A minibinder against a nucleotidyltransferase family protein from the Rhizobium/Agrobacterium group

Target sequence, possibly one domain of the protein: MTRRLGETSVSTATLDRLVTKRAAKHLREFGREVTAQFGDRVTSIKLFGSRARGDARRDSDYDVVVFIDSTDSRRSIDHVLSDLAYPHIVAGIDIQPFSVPLNFLERPDSPSLAVRVRREGVELL

Starting binder, 63 residues: DEEEEIERELKSLFKAFMRAVSSGDEERGRIIGYQILEELKKFPDNNALYDLYADVIKSYLFN

Here is the predicted structure of the unmutated complex.
């Protein structure tokens, strides 16, 4: 994200190198829908897995993780994410979303996970 | 190849796990969740996605 939008261009360019233009459009739309639903509580939305590595099979899911600071139950959050993903799935972009509480990554027993999440995940927005 | 096959199986199981817990089918969610956790023990060098799977599953099963 480097131009006059700052940081968005870098993240967009990285996603565009890993997935088709059509898939990138759907993923960004999903990311915007998630942000519209949860607002500033969403800190990051990242693609993981074989799609993020660039070695996915044709039928591979798009593993999308929503990092969120929310008091809502994980079940309630994940239900909303599933509903938001459904139209993209119908359009052929099989988004498999789930939520991770932000404080989870900051626990003493997961510091190496937080580093790997930042390194391995590809921002949607 | 063999690694791709294992990854496909884990992703399919995780999808089924999430569907079970979101529908309130706690017994099926427990069965699938434990299956995934056992399978993940076979990977000595898990990537971040698989570690996130494990943590989500533990959150549903034990909280």
């Amino acid at each position: 994200m480097t131009r006059r939008l700052g940081e968005t261009s870098v993240s967009t360019a990285t996603l565009d190198r890993l997935v088709t233009k059509r898939a990138a459009k759907h993923l960004r739309e999903f990311g915007r829908e998630v942000t519209a639903q949860f607002g500033d509580r969403v800190t990051s939305i990242k693609l993981f897995g074989s799609r993020a590595r660039g070695d996915a099979r044709r039928d591979s899911d798009y593993d999308v993780v929503v990092f969120i600071d929310s008091t809502d139950s994980r079940r309630s959050i994940d239900h909303v994410l599933s509903d938001l993903a459904y139209p993209h799935i119908v359009a052929g972009i099989d988004i498999q979303p789930f939520s991770v509480p932000l404080n989870f990554l900051e626990r003493p027993d997961s510091p190496s996970l937080a580093v790997r999440v930042r390194r391995e995940g590809v921002e949607l927005l | 190849d063999e690694e791709e096959e294992i990854e496909r199986e884990l992703k399919s199981l995780f999808k089924a796990f999430m569907r079970a817990v979101s529908s309130g089918d706690e017994e099926r969610g427990r069965i699938i969740g434990y299956q995934i956790l056992e399978e993940l023990k076979k990977f000595p060098d898990n990537n971040a996605l698989y570690d996130l799977y494990a943590d989500v599953i533990k959150s549903y099963l034990f909280n």

The site centred on a hydrophobic patch formed by target Phe48, Val65, Phe98, Val100 and Val117, bordered by charged residues including Arg53, Asp63, Arg74, Arg75, Asp78 and Arg116. The binder's third helix lay across the patch, with its first helix alongside. All structures and effects on binding described here came from computation, and none was measured. Each step was made on, and compared with, the best design so far, called the template. Swaps always refer to binder residues.

Step 1. Glu7Arg/Tyr60Thr sent computed binding sharply down, and no reliable pose emerged. Glu7, in the first helix, had formed a salt bridge with target Arg53, while Tyr60, in the third, had packed against target Arg74 and Arg75 and hydrogen-bonded to Asp78. Arginine would bring like charges together, and threonine is probably too short to replace the ring. The starting design remained the template.

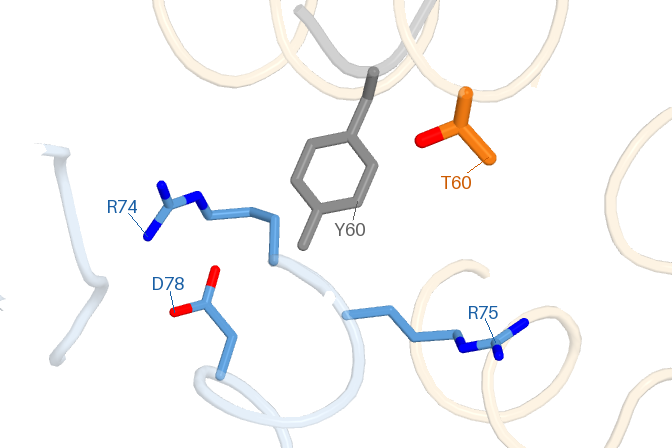
Tyr60Thr beside target Arg74, Arg75 and Asp78, with the old side chain gray, the new one orange and target residues blue. The close-ups each come from a single predicted structure, whose polar contacts are dashed; the text goes by what most predictions agree on, which may be fewer bonds.

Step 2. With Glu5Ile/Ser59Lys, the design was expected to be a much weaker binder and could not be placed with confidence. Glu5 had made no consistent target contact, whereas Ser59 had hydrogen-bonded to target Arg74. Lysine may have been repelled by that arginine, although an indirect effect of Ile5 could not be excluded.

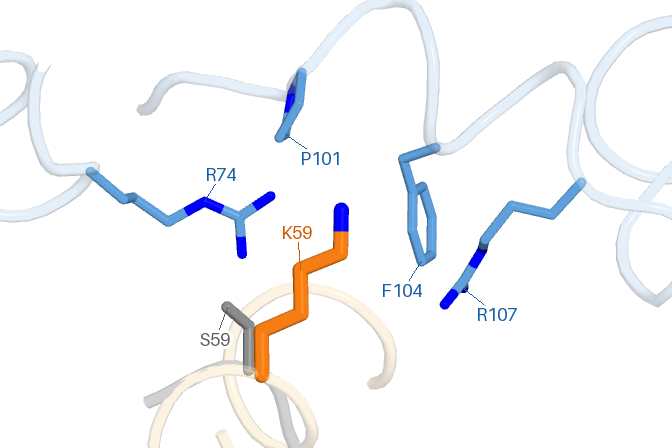
Ser59Lys overlaid on the template's pose, near target Arg74, Phe104 and Arg107.

Step 3. Met18Leu/Tyr60Ile lowered computed binding steeply, leaving the pose uncertain. Binder Met18 and Tyr60 had both met target Asp78, by packing and by a hydrogen bond respectively. Leucine is less flexible than methionine and isoleucine has no hydroxyl, so either could have loosened this edge.

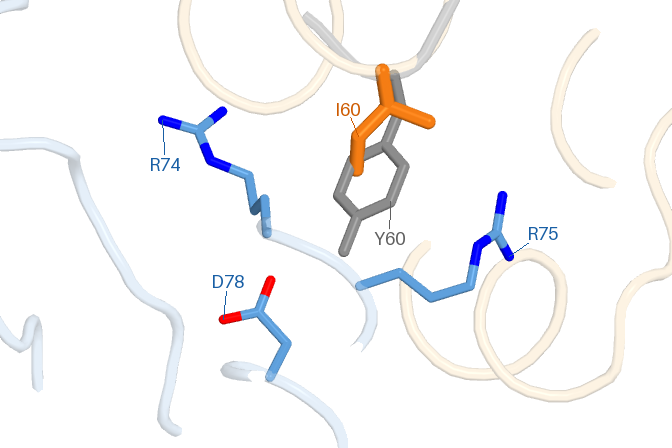
Tyr60Ile superimposed on the template's pose, with target Arg74, Arg75 and Asp78.

Step 4. Glu7Lys/Leu52Phe gave a far weaker predicted binder with no dependable pose. Leu52 had sat at the heart of the patch, against target Phe48, Val65, Phe98, Val100 and Val117, where a rigid ring might not fit. Lysine also reversed the charge that had paired with target Arg53.

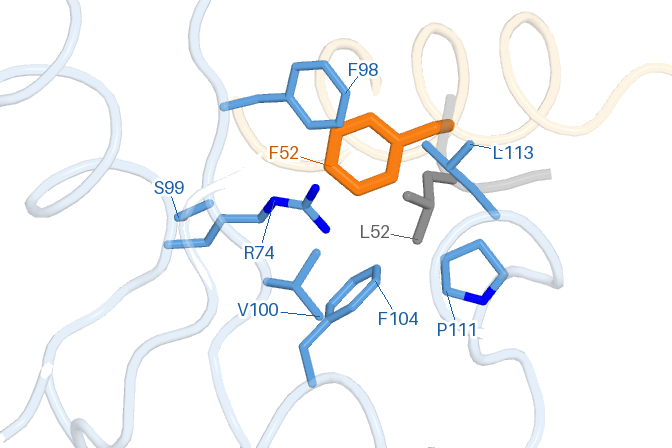
Leu52Phe among target Phe98, Val100, Phe104 and Leu113.

Step 5. After Gly29Ala/Val56Ala, computed binding fell a long way and the arrangement of the complex became unclear. Val56 had packed against target Arg74 and Phe98, and trimming it to alanine plausibly left a gap. Gly29, in the second helix, had no regular target contact, but an added methyl there could have disturbed the binder's own fold.

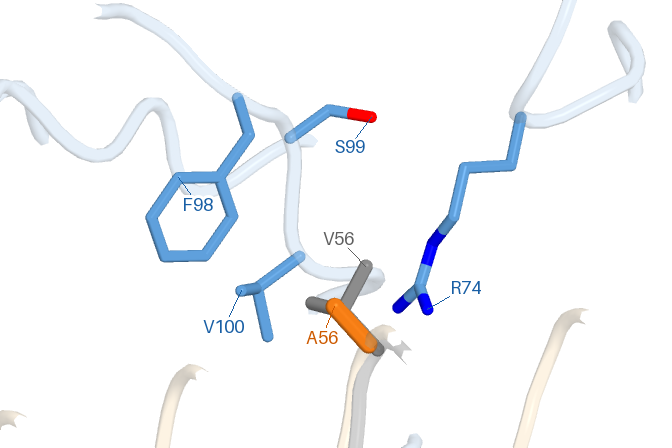
Val56Ala laid onto the template's pose, beside target Arg74, Phe98 and Val100.

Step 6. The Ala48Val/Ser59Val variant was expected to bind far more weakly, and its position was unresolved. Binder Ala48 had nestled against target Phe48, Arg116, Val117 and Glu120, with a backbone hydrogen bond to the last. A branched side chain may have crowded that space, while Val59 could not reproduce serine's hydrogen bond to target Arg74.

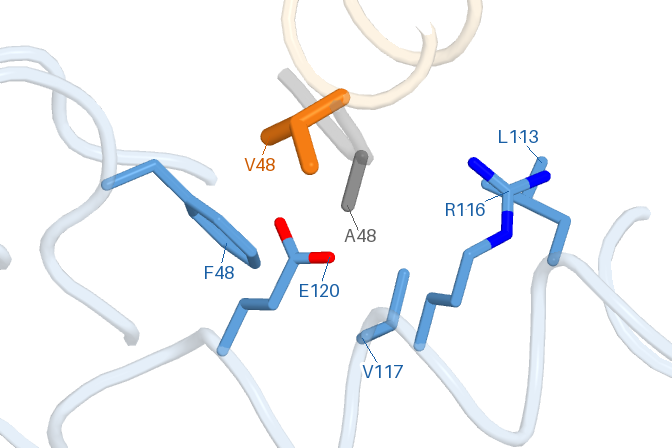
Ala48Val overlaid on the template's pose, with target Phe48, Arg116, Val117 and Glu120.

Step 7. Leu52Ile/Ser59Tyr made computed binding go down. Ile52 kept target Phe48, Phe98 and Val117 but no longer reached Val65 or Val100, and Tyr59 packed on target Phe104 instead of hydrogen-bonding to Arg74. Binder Glu4 and Ser22 gained packing on target Arg57 and Arg75, respectively. However, the Lys15 salt bridge to target Asp94 disappeared, as did the packing of Met18 on target Asp78 and of Val56 on target Phe98. New peripheral contacts apparently did not make up for these losses.

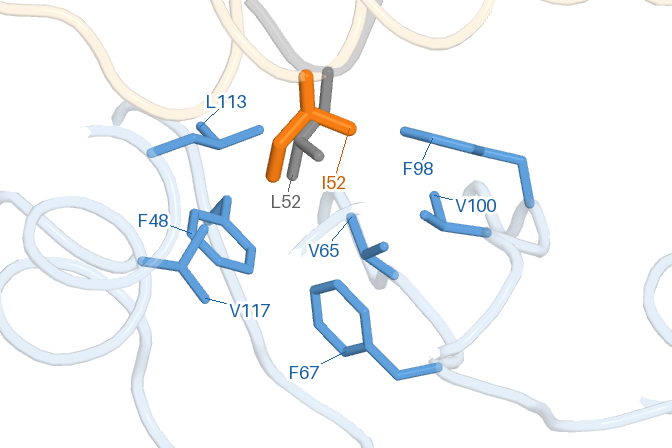
Leu52Ile amid target Phe48, Val65, Phe98, Val100 and Val117.

Step 8. Met18Arg/Ser22His was predicted to weaken binding greatly and yielded no trustworthy pose. In the first helix, Met18 had rested on target Asp78 and Ser22 had only grazed target Arg75. Arginine might in principle pair with the aspartate, but it would also bring positive charge near Arg75, and histidine would add bulk there.

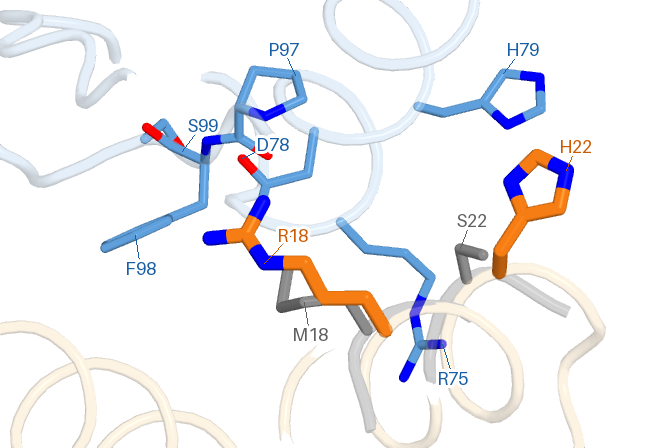
Met18Arg/Ser22His superimposed on the template's pose, near target Arg75, Asp78 and His79.

Step 9. For Ser59Tyr/Tyr60Gln, computed binding dropped heavily, with no convincing placement. Both swaps altered the end of the third helix, which had hydrogen-bonded to target Arg74 and Asp78. Tyr59 had been compatible with a defined pose in step 7, which cast suspicion on Gln60, a polar residue lacking a flat ring to lay against the arginines.

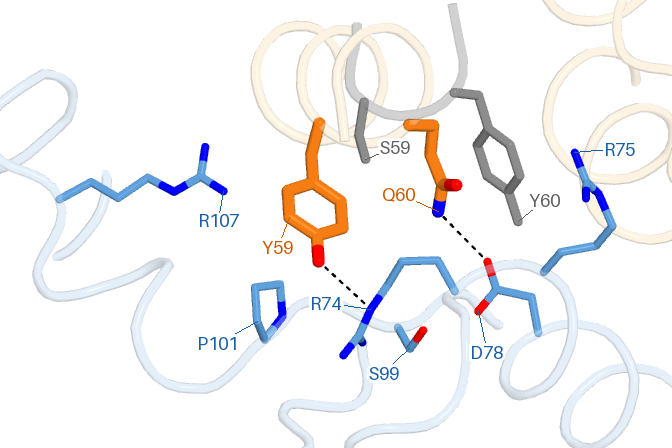
Ser59Tyr/Tyr60Gln with target Arg74, Arg75, Asp78 and Arg107.

Step 10. Glu7Arg/Tyr60Phe produced a much weaker expected binder whose pose was in doubt. Phenylalanine preserved the ring that had packed on target Arg74 and Arg75, removing only the hydroxyl that bonded to Asp78. That bond may matter, but Arg7 facing target Arg53, shared with step 1, could equally explain the drop.

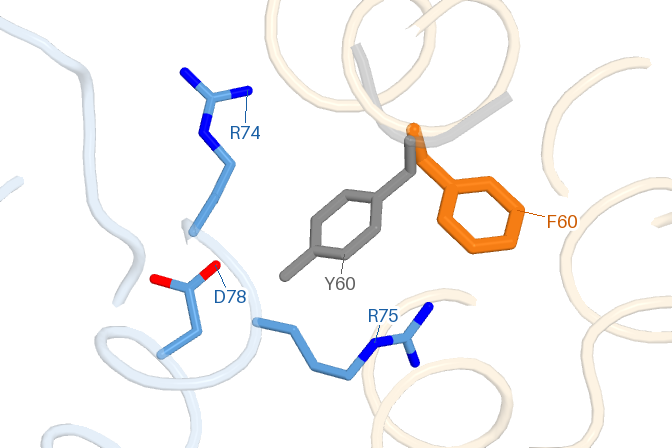
Tyr60Phe laid onto the template's pose, beside target Arg74, Arg75 and Asp78.

Step 11. Glu4Trp/Gly24Gln left computed binding about the same. Trp4 packed against target Arg57, which Glu4 had only brushed, and Gln24, in a loop that had offered no lasting contact at that position, lightly touched target Arg75. These additions at the rim seemed to contribute little, and the template was kept.

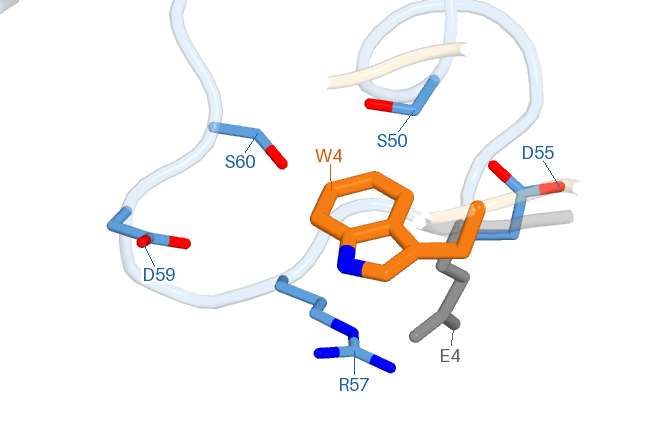
Glu4Trp near target Arg57, Asp59 and Ser60.

Step 12. Ala48Gln/Leu52Ile brought a large fall in computed binding, and no pose could be assigned reliably. Both original residues had packed on target Phe48 and Val117. Since Ile52 had allowed a defined complex in step 7, the long, polar glutamine in alanine's snug site was the likelier cause of the further damage, though the partner swaps differed.

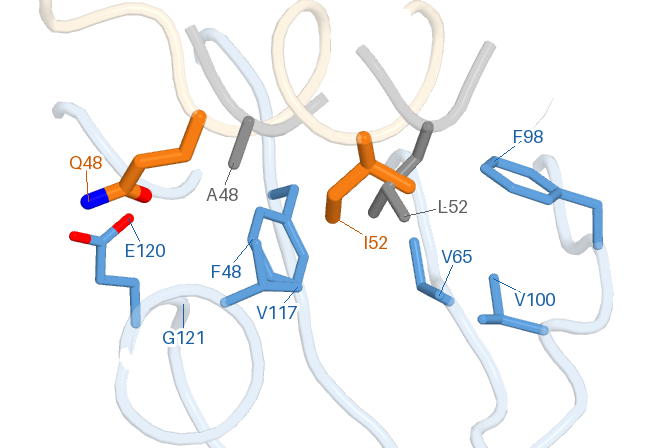
Ala48Gln/Leu52Ile among target Phe48, Val65, Phe98, Val117 and Glu120.

Step 13. Carrying Leu49Gly/Asp55Glu, the design was expected to be a far weaker binder, without a settled pose. Leu49 had packed against target Phe48, Asp63 and Phe98. Glycine would remove that packing and tends to destabilize helices. Lengthening Asp55, which had lain against target Phe104, looked the milder swap but was not tested alone.

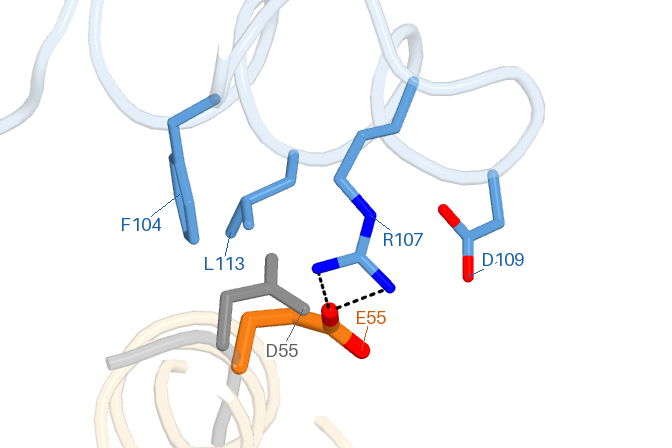
Asp55Glu beside target Phe104, Arg107 and Leu113.

Step 14. Leu52Phe/Tyr60Glu drove computed binding far down and left the docking ambiguous. As in step 4, a ring replaced the leucine fitted into the hydrophobic patch. Glu60 might have attracted target Arg74 and Arg75, but it gave up tyrosine's aromatic packing and would put an acid beside target Asp78.

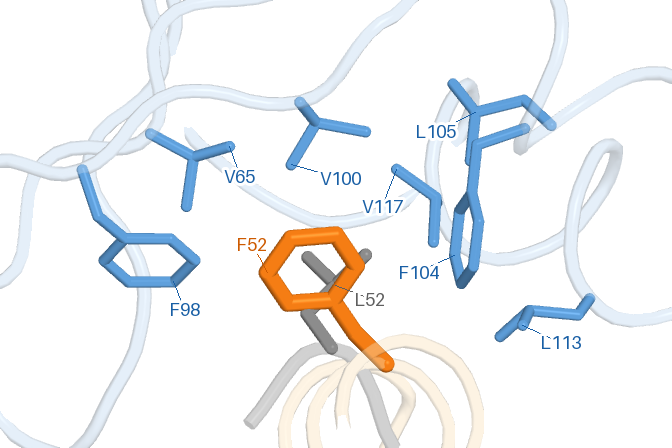
Leu52Phe with target Val65, Phe98, Val100, Phe104 and Val117.

Step 15. Glu7Lys/Ala48Gly resulted in much lower computed binding and no credible pose. Lysine again replaced the acidic partner of target Arg53. Glycine removed the methyl that had packed near target Phe48 and Val117, and may have loosened the start of the third helix, whose backbone had bonded to target Glu120.

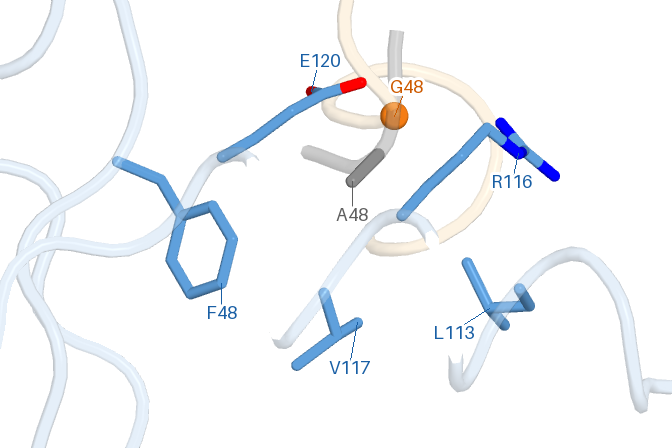
Ala48Gly overlaid on the template's pose, with target Phe48, Arg116, Val117 and Glu120.

Step 16. With Glu7Asn/Val21Phe, computed binding went up. Val21 had met target Arg75 through a backbone hydrogen bond, whereas Phe21 packed against it, as suits an aromatic ring beside an arginine. Asn7 lost the salt bridge to target Arg53 and found no stable replacement, so that bridge was dispensable in this combination. Binder Phe14 gained packing on target Gln96 while Lys15 lost it. Phe21 was the likelier source of the gain, and both swaps entered the template.

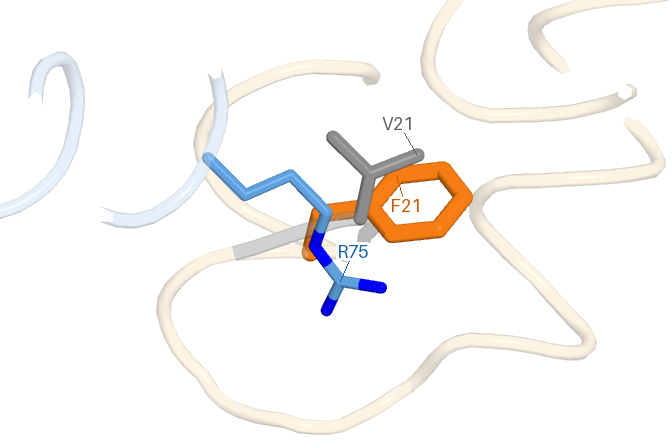
Val21Phe beside target Arg75.

Step 17. Leu52Met/Val56Met was expected to bind much more weakly than the new template, and its pose was poorly defined. Leu52 had been packing on target Val65, Phe98, Val100 and Phe104, and Val56 on target Arg74 and Phe98. Methionine kept both positions hydrophobic, suggesting that the compact, branched shape of one or both original residues mattered.

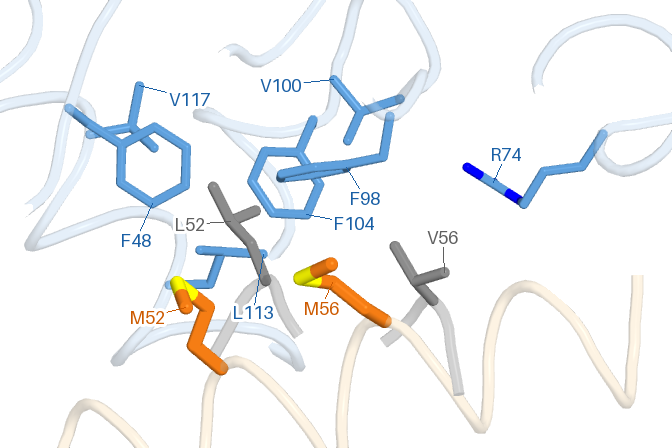
Leu52Met/Val56Met among target Arg74, Phe98, Val100 and Phe104.

Step 18. Lys11Glu/Tyr53Lys gave a stronger predicted binder. The salt bridge to target Asp63 passed from position 11 to Lys53, which replaced tyrosine's hydrogen bond with a charge pair while still packing on target Phe98. Binder Leu52 also reached target Phe67, although Asp51 lost packing on target Leu113 and Asp55 lost a salt bridge to target Arg107. Glu11 packed on target Asp61 and lay near the like charges of Asp61 and Asp63, contacts that did not explain a gain. Both swaps were carried into the template.

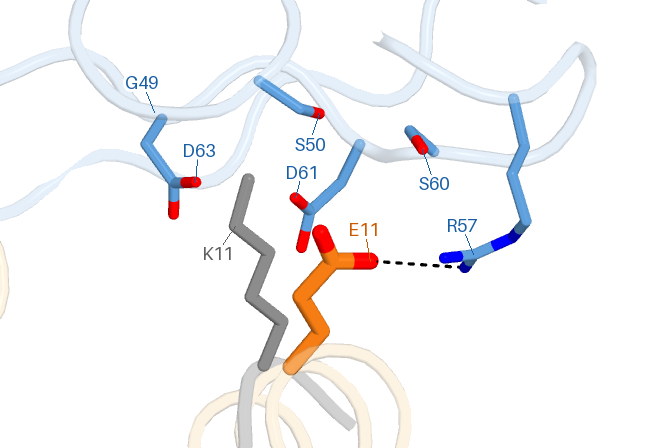
Lys11Glu near target Arg57, Asp61 and Asp63.

Step 19. Lys15Ala/Leu52Arg cut computed binding severely, and the binder could no longer be positioned with confidence. Lys15 had formed a salt bridge with target Asp94 and packed on Gln96, both beyond alanine's reach. Arg52 would bury a charge where leucine had met target Phe48, Val65, Phe67, Phe98, Val100 and Phe104, probably at high cost. The template was unchanged.

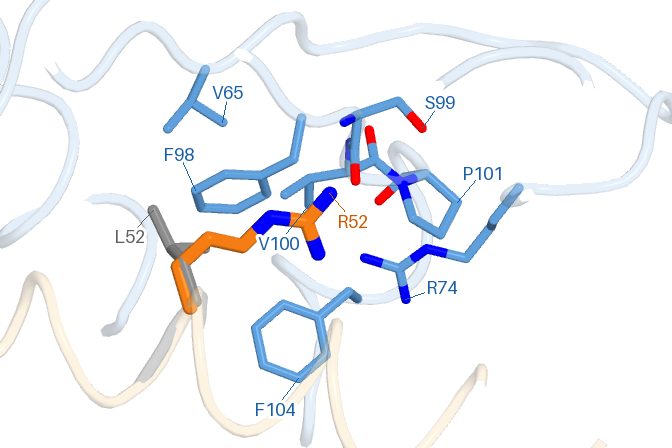
Leu52Arg superimposed on the template's pose, with target Val65, Phe98, Val100 and Phe104.

The best design overall came from step 18 and carried Glu7Asn/Lys11Glu/Val21Phe/Tyr53Lys. It had a confidently modelled interface and was expected to be a far stronger binder than the starting design.

Final sequence: DEEEEINRELESLFKAFMRAFSSGDEERGRIIGYQILEELKKFPDNNALYDLKADVIKSYLFN

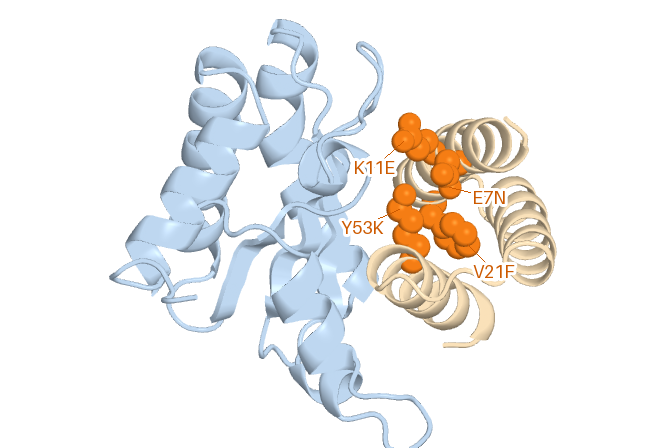
The final complex, with the target pale blue, the binder pale orange and side chains that differ from the start as orange spheres.

The predictions favored a binder that kept a closely fitted hydrophobic core on its third helix: small Ala48 against target Arg116 and Val117, Leu49 and Leu52 over target Phe48 and Phe98, and compact Val56 between target Arg74 and Phe98. Binder Phe14 also covered target Phe98. Every variant that altered position 48, 49, 52 or 56 fared worse, although swaps always came in pairs, so individual roles remained inferences.

Around the core, the predictions favored aromatic side chains against the target's arginines, with Phe21 on Arg75 and Tyr60 on Arg74 and Arg75, its hydroxyl reaching Asp78. Binder Met18 on target Asp78 and a small Ser59 beside target Arg74 completed that edge. The best design also paired charges: binder Lys53 and Lys15 with target Asp63 and Asp94, and binder Glu26, Asp51 and Asp55 with target Arg75, Arg116 and Arg74, respectively. Neutral asparagine was tolerated at position 7. The computed results argued against positive charge there or at position 59, against replacing Tyr60, and against adding bulk, charge or glycine to the core.